# Substitutions in a minibinder against a SelB C-terminal domain-containing protein

The target is a SelB C-terminal domain-containing protein from Micrococcales.

Target sequence: HDPASAGLGPAEAGVAAVEDKLRVSPFVAPESRELDALGLGSTELAAAARLGRLLRLPDEVVLLPDAPARAMRVLAALEQPFTLSQARQALGTTRRVAVPLLEHLDARGWTRRVDGSLRHVVR

Starting binder sequence: SSEERRRIAEIIEDMMEILFYMYSRIEQEEEARGEETEESRREKEILKEMIKILYAMLERLRQ

The predicted pose of the binder on its target:
């Protein structure tokens, strides 16, 4: 048997298309309807995440695995502390993506909430 | 000069991105393996210290 045959199978083209889009715009995640059109349901996205091709966040947000690191580079360049709006604008994205991404960074201990809606990069 | 400081800041920012990425790769390997090892814990500690140093340098350049 050949381990390579256990890859993404028919989902390969869809995942590659998402990767291509995110390579150009790392924080502009495809909509759920785009994922559906590419044949990327929950099963396919879980497989892609298991292979290290994509990062799944809550609310059906999908990014590249290096998106958290790219986000930290952007956020570290901001005046600290920063607001959600400042982060969203700096990342060039929407609230739909920025909220679960920032919460992901919080959970990893890379950012933390400070008083109200402000955040600080943790060092 | 202020142009030189901006160039240095950009280099530091690039290095920080690399270090965060390396940290993420270690976490992914731990999850796939189902455990943190003494080696992976030590690697993460070193990366965190390097990130702290780079961030301190970046803050000084902005002043």
């Amino acid at each position: 048997h050949d381990p390579a045959s256990a890859g993404l199978g028919p989902a390969e083209a869809g995942v590659a298309a998402v990767e291509d889009k995110l390579r150009v715009s790392p924080f502009v995640a495809p909509e759920s309807r785009e994922l559906d059109a590419l044949g990327l349901g929950s099963t396919e996205l879980a497989a892609a995440a298991r292979l290290g091709r994509l990062l799944r966040l809550p609310d059906e947000v999908v990014l590249l695995p290096d998106a958290p690191a790219r986000a930290m580079r952007v956020l570290a360049a901001l005046e600290q502390p920063f607001t959600l709006s400042q982060a969203r604008q700096a990342l060039g994205t929407t609230r739909r993506v920025a909220v679960p991404l920032l919460e992901h960074l919080d959970a990893r201990g890379w950012t933390r909430r400070v008083d109200g809606s402000l955040r600080h990069v943790v060092r | 000069s202020s142009e030189e400081r901006r160039r240095i800041a950009e280099i530091i920012e690039d290095m920080m991105e690399i270090l965060f990425y390396m940290y993420s790769r270690i976490e992914q390997e731990e999850e796939a393996r189902g455990e943190e090892t003494e080696e992976s814990r030590r690697e993460k500690e070193i990366l965190k210290e390097m990130i702290k140093i780079l961030y301190a340098m970046l803050e000084r350049l902005r002043q």

All structures and binding outcomes here are computed predictions, not measurements.

## Step 1: F20I

Problem: Is predicted binding gained or reduced with F20I?

Solution: Neither; it is about unchanged. On binder helix 1, F20 rests against the target's A69, M72 and W110. Isoleucine keeps these partners and adds target P68, suggesting that this nonpolar patch does not require an aromatic ring. The starting design remains the baseline.

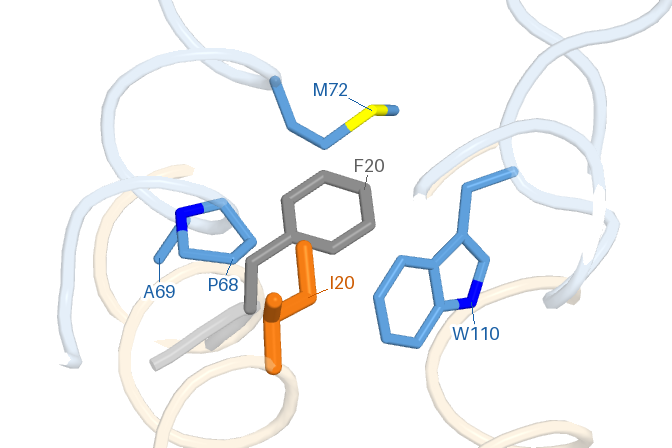
F20I beside target P68, A69, M72 and W110, with the old side chain gray, the new one orange and target residues blue. Dashes in these pictures mark polar contacts in a single prediction; the description keeps to bonds found in a majority of the models.

## Step 2: K48M

Problem: Is K48M a gain, a loss or neutral for predicted binding?

Solution: A large gain. K48, on binder helix 2, has no lasting target contact, whereas methionine lies against target V122. Binder Y55 also reaches target Q80. A flexible, uncharged side chain probably suits the nonpolar valine better than lysine does. K48M joins the baseline.

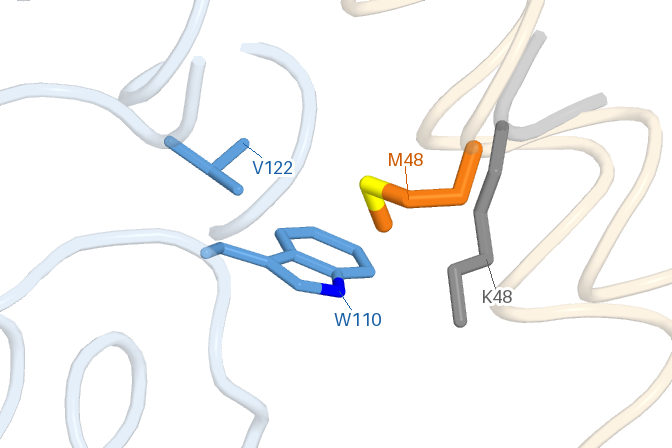
K48M with target W110 and V122.

## Step 3: E13M + F20R + S24A

Problem: Does E13M + F20R + S24A make the binder stick better?

Solution: No, predicted binding is far worse. In baseline helix 1, E13 forms a salt bridge with target R73, F20 covers the nonpolar patch, and S24 hydrogen-bonds to target R108. The variant cannot be placed reliably, so its contacts are unknown. Removing polar partners or putting a charge on the patch could each hurt, but their effects cannot be separated. The baseline stays.

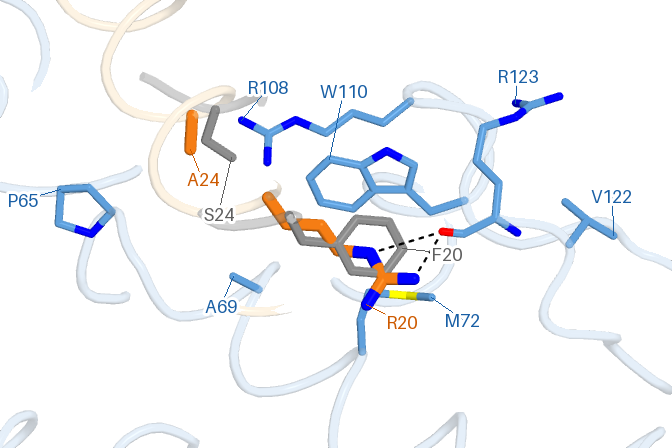
F20R and S24A with target residues including A69, M72, R108 and W110.

## Step 4: S24E

Problem: Would S24E make a stronger or a weaker candidate?

Solution: Weaker, the prediction suggests. On binder helix 1, glutamate replaces serine's hydrogen bond to target R108 with a salt bridge, hydrogen-bonds to target H104 and touches target W110. Elsewhere, binder M16 loses target A76, and binder Y55 trades target Q80 and H120 for A76. These shifts may offset the local gains. The baseline keeps S24.

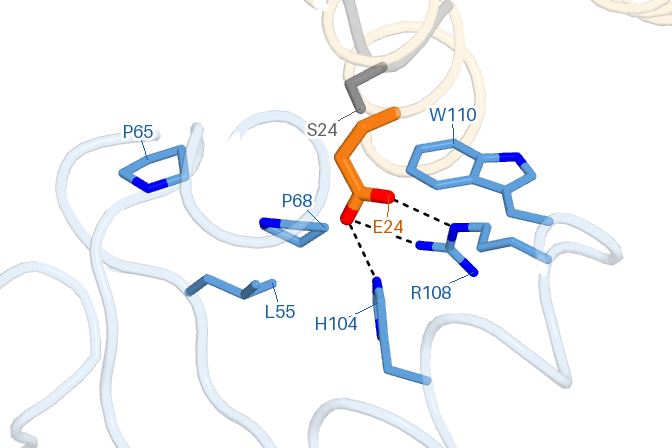
S24E among target residues including H104, R108 and W110.

## Step 5: D14A

Problem: Could you tell me whether D14A improves affinity?

Solution: No, predicted affinity drops. D14, on binder helix 1, makes a salt bridge with target R73, which alanine only grazes. Binder E13 loses its bridge to that arginine too, so negative charge here seems useful. D14 is retained.

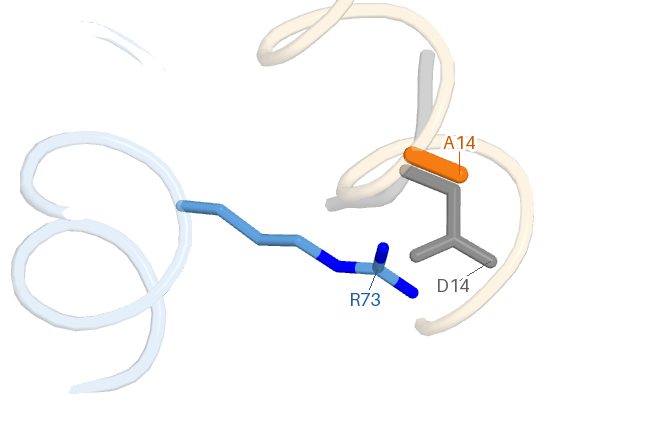
D14A beside target R73.

## Step 6: R62K

Problem: Is modelled binding gained or reduced with R62K?

Solution: Greatly reduced. Near the end of binder helix 2, R62 hydrogen-bonds to the backbone of target A76 and A77 and leans on A77. Lysine bonds to the target backbone at A76 and L78 instead, while binder Y55 loses target Q80. Arginine's broad, flat tip may fit better in this particular baseline, which is kept.

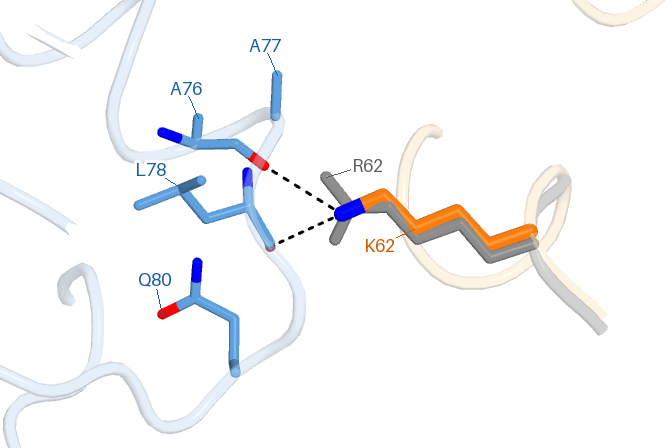
R62K with target A76, A77, L78 and Q80.

## Step 7: R62W

Problem: How would you label R62W: gain, loss or neutral?

Solution: A large predicted loss. Binder R62's bonds to the backbone of target A76 and A77 disappear, and tryptophan finds no stable contact, although binder Y55 gains target A76. The bulky ring apparently cannot replace what arginine supplies in this setting. The baseline is unchanged.

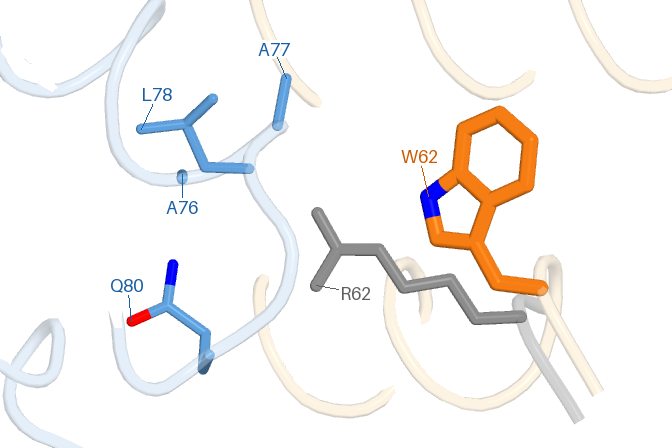
R62W with target A76, A77, L78 and Q80.

## Step 8: K52R

Problem: In your view, does K52R help the binder stick?

Solution: No, it makes predicted binding worse. K52, on binder helix 2, lies along target R123. Arginine keeps that contact and adds a hydrogen bond to the same residue's backbone, while binder Y55 loses target Q80. The contacts do not clearly explain the decline. K52 stays.

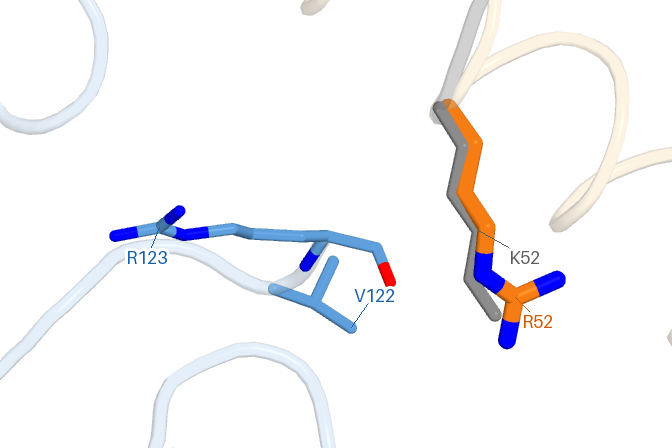
K52R beside target V122 and R123.

## Step 9: E10R

Problem: Is the E10R variant a stronger or a weaker candidate?

Solution: Weaker, as modelled. At this binder helix 1 position, both side chains only brush target R73, so direct contacts offer no explanation. One possibility is repulsion from placing a positive charge near that arginine. The baseline keeps E10.

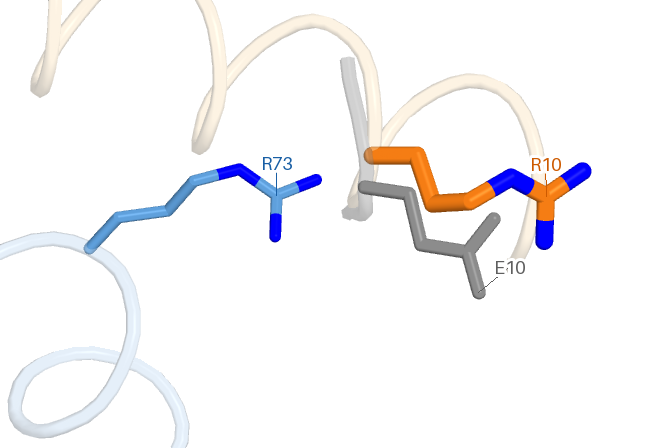
E10R near target R73.

## Step 10: K52S

Problem: Does K52S improve affinity for the target?

Solution: No, computed affinity drops sharply. Like binder K52, serine touches target R123, and it adds a bond to that residue's backbone. Binder Y55 gains target A76. These contacts leave the drop unexplained, but arginine and serine together show that the extra backbone bond is no assurance of benefit. K52 is retained.

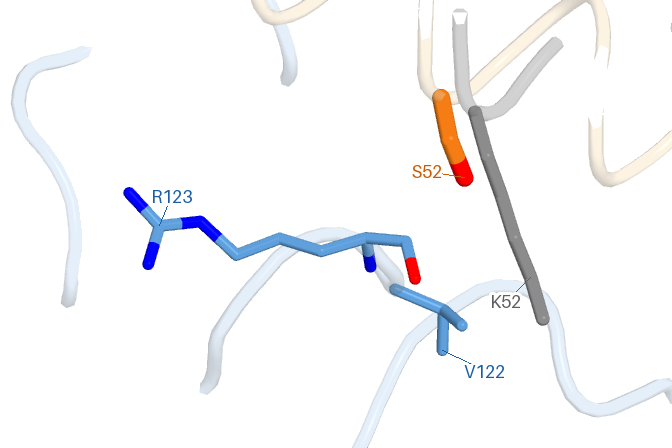
K52S beside target V122 and R123.

## Step 11: D14Q + E17D + E59I

Problem: Is binding gained or reduced with D14Q + E17D + E59I?

Solution: It is predicted to be greatly reduced. In baseline helix 1, D14 and E17 form salt bridges with target R73, and E17 also lies against target A69 and R70. E59, on binder helix 2, only skims target H120 and R123. The variant has no dependable modelled placement. Neutralizing one acid and shortening another may disrupt pairing with target R73, though no substitution is isolated. None is kept.

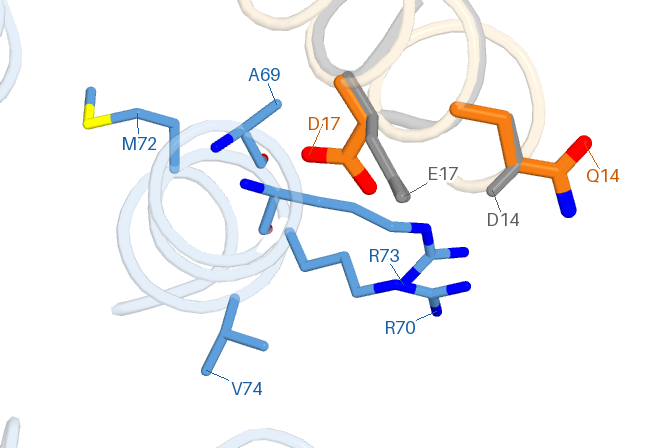
E17D and D14Q, laid onto the baseline's pose, with target residues including A69, R70 and R73.

## Step 12: Y55L

Problem: Does Y55L count as a gain, a loss or neutral?

Solution: Neutral for predicted binding. Y55, on binder helix 2, contacts target Q80, H120, V121 and R123. Leucine settles against target V121 and V122, and this nonpolar fit may compensate for its shorter reach. The baseline keeps tyrosine.

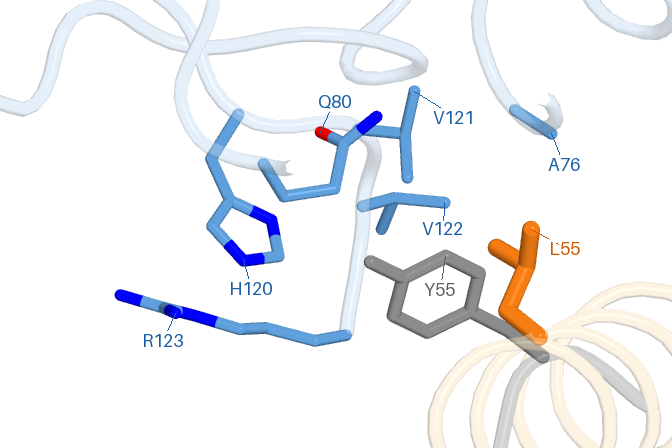
Y55L with target residues including Q80, V121, V122 and R123.

## Step 13: Y23H + S24E + E27S

Problem: Does the binder stick better with Y23H + S24E + E27S?

Solution: Yes, predicted binding improves. All three sit on binder helix 1. H23 keeps tyrosine's contact with target W110 and adds a hydrogen bond to it. E24 replaces serine's hydrogen bond to target R108 with a salt bridge, bonds to target H104 and touches W110. S27 gives up glutamate's bridge to target R108 but stays against it, and binder E31 gains a bridge there.

Binder Y21 and M48 also reach target P65 and W110, respectively, while binder M16, E17 and Y55 lose packing against target A76, R73 and Q80. Since S24E alone fares worse, removing the nearby acid at binder position 27 may make room for its charge, but the credit belongs to the combination. All three enter the baseline.

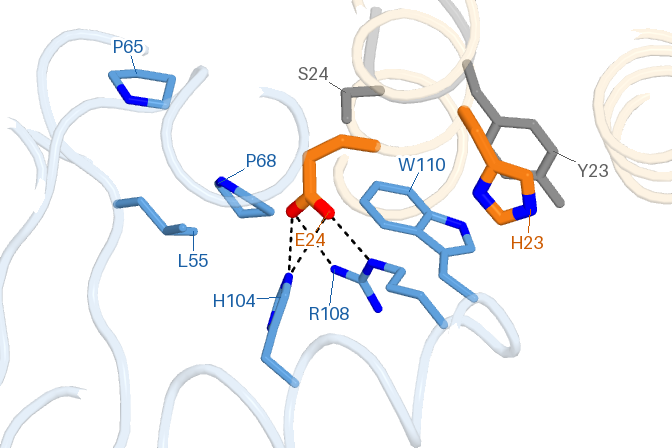
S24E and Y23H with target residues including H104, R108 and W110.

## Step 14: R62K

Problem: On the current baseline, would R62K be a stronger or a weaker candidate?

Solution: Neither; it is predicted to be about equivalent. Binder R62 now bonds to the backbone of target A76 and rests on A77, while lysine hardly reaches either. The contrast with step 6 suggests that the revised helix 1 makes the binder less dependent on this position. R62 stays.

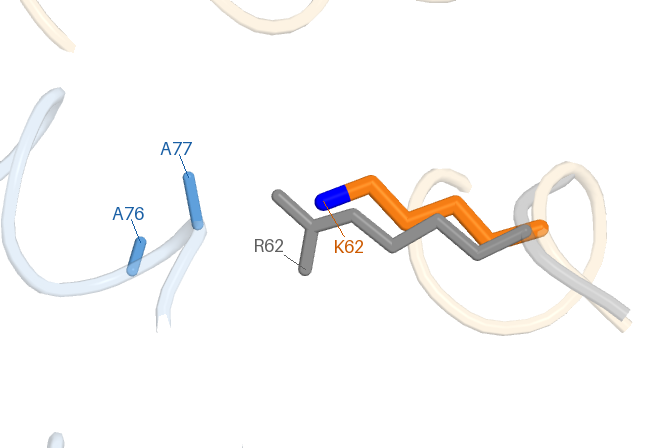
R62K beside target A76 and A77.

## Step 15: R62D

Problem: Can you say whether R62D improves affinity?

Solution: No, predicted affinity is steady. The short aspartate loses binder R62's contacts with target A76 and A77 and makes no lasting ones, while binder E24 adds packing against target H104. Tolerance of a charge reversal supports the idea that arginine is now dispensable here. The baseline is unchanged.

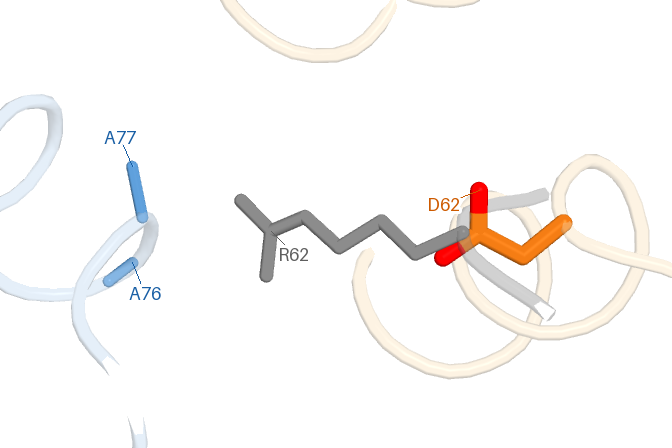
R62D beside target A76 and A77.

## Step 16: E13L + E24S + R62K

Problem: Is computed binding gained or reduced with E13L + E24S + R62K?

Solution: Neither; it is about the same. Binder L13 exchanges glutamate's salt bridge with target R73 for wider packing across R73, A76 and A77, while binder E10 picks up a bridge to R73. Binder S24 keeps target W110 but loses H104 and R108, and binder S27 and E31 also lose R108. Binder K62 moves the backbone bond from target A76 to L78. Gains and losses may cancel, and the baseline stays.

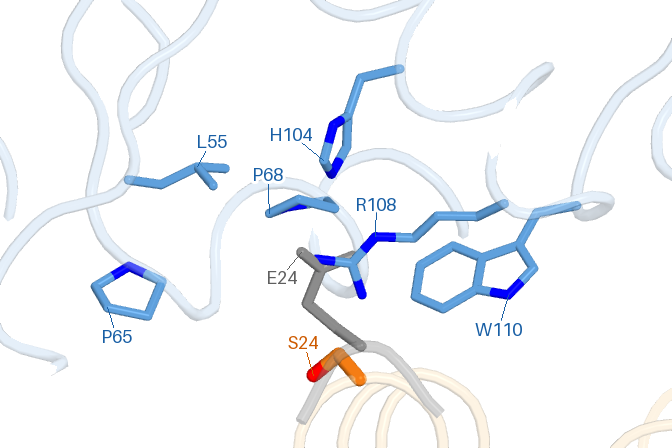
E24S with target residues including H104, R108 and W110.

## Step 17: Y55H

Problem: Which label fits Y55H: gain, loss or neutral?

Solution: Neutral, by prediction. Binder Y55 lies against target A76, V121 and R123. Histidine keeps A76 and V121, trades R123 for target Q80 and hydrogen-bonds to the A76 backbone. As with leucine, the preserved contact with target V121 may help explain the tolerance. Y55 is retained.

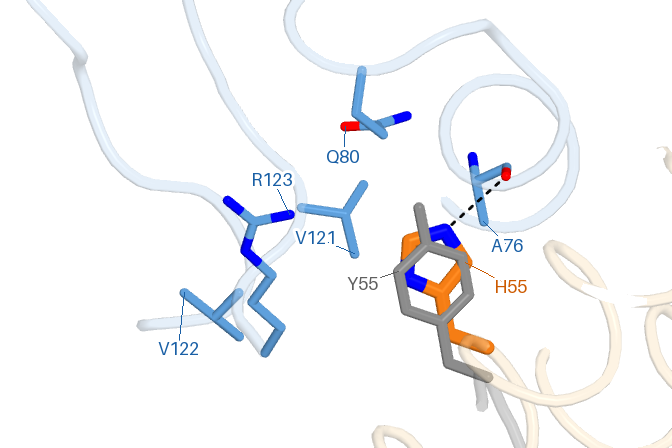
Y55H with target residues including A76, Q80, V121 and R123.

## Step 18: E24S + S27E + Q28F

Problem: Would E24S + S27E + Q28F give a stronger or a weaker candidate?

Solution: Neither; modelled binding seems equivalent. On binder helix 1, S24 keeps target W110 but loses H104 and R108, while E27 regains a salt bridge to target R108. Binder Q28 only grazes target L55, H104 and R108, whereas phenylalanine lies against target R50 and G52. Binder H23 loses its hydrogen bond to target W110, and binder E31 its bridge. The relocated acid and new packing may balance these losses. The baseline stays.

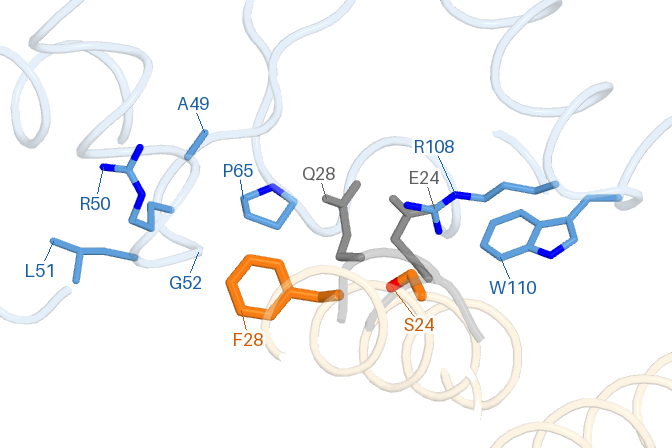
E24S and Q28F with target residues including R50, G52, R108 and W110.

## The resulting design

The best design carries Y23H + S24E + E27S + K48M and is predicted to bind far better than the start, with a confidently modelled interface.

Final sequence: SSEERRRIAEIIEDMMEILFYMHERISQEEEARGEETEESRREKEILMEMIKILYAMLERLRQ

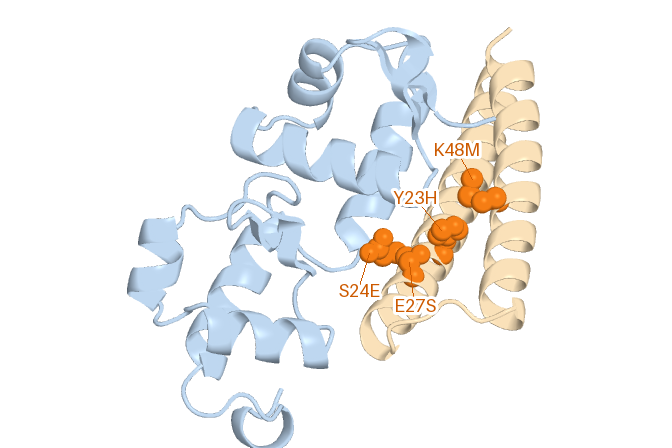
The whole final complex, with the target pale blue, the binder pale orange and side chains that differ from the start as orange spheres.

## What this target wants from a binder

The predictions favor acids on binder helix 1 facing the target's arginines: E13, D14 and E17 around target R73, and E24 and E31 around target R108. Placement seems to matter, since binder E24 is favored together with H23 and S27 but disfavored beside Y23 and E27.

They also favor nonpolar cover for target A69, M72 and W110, supplied by phenylalanine or isoleucine at binder position 20. Methionine at binder position 48, near target V122 and W110, gives the clearest predicted gain from a single substitution. Further along binder helix 2, lysine is preferred at 52, against target R123, while 55 accepts tyrosine, leucine or histidine against target V121.

The predictions argue against trimming binder D14 to alanine, making E10 positive, replacing K52 with arginine or serine, and using the combinations in steps 3 and 11, which disturb several helix 1 contacts at once. Arginine is the safest choice at binder position 62, by the backbone of target A76: replacing it is predicted to be very costly before Y23H + S24E + E27S and about neutral afterward.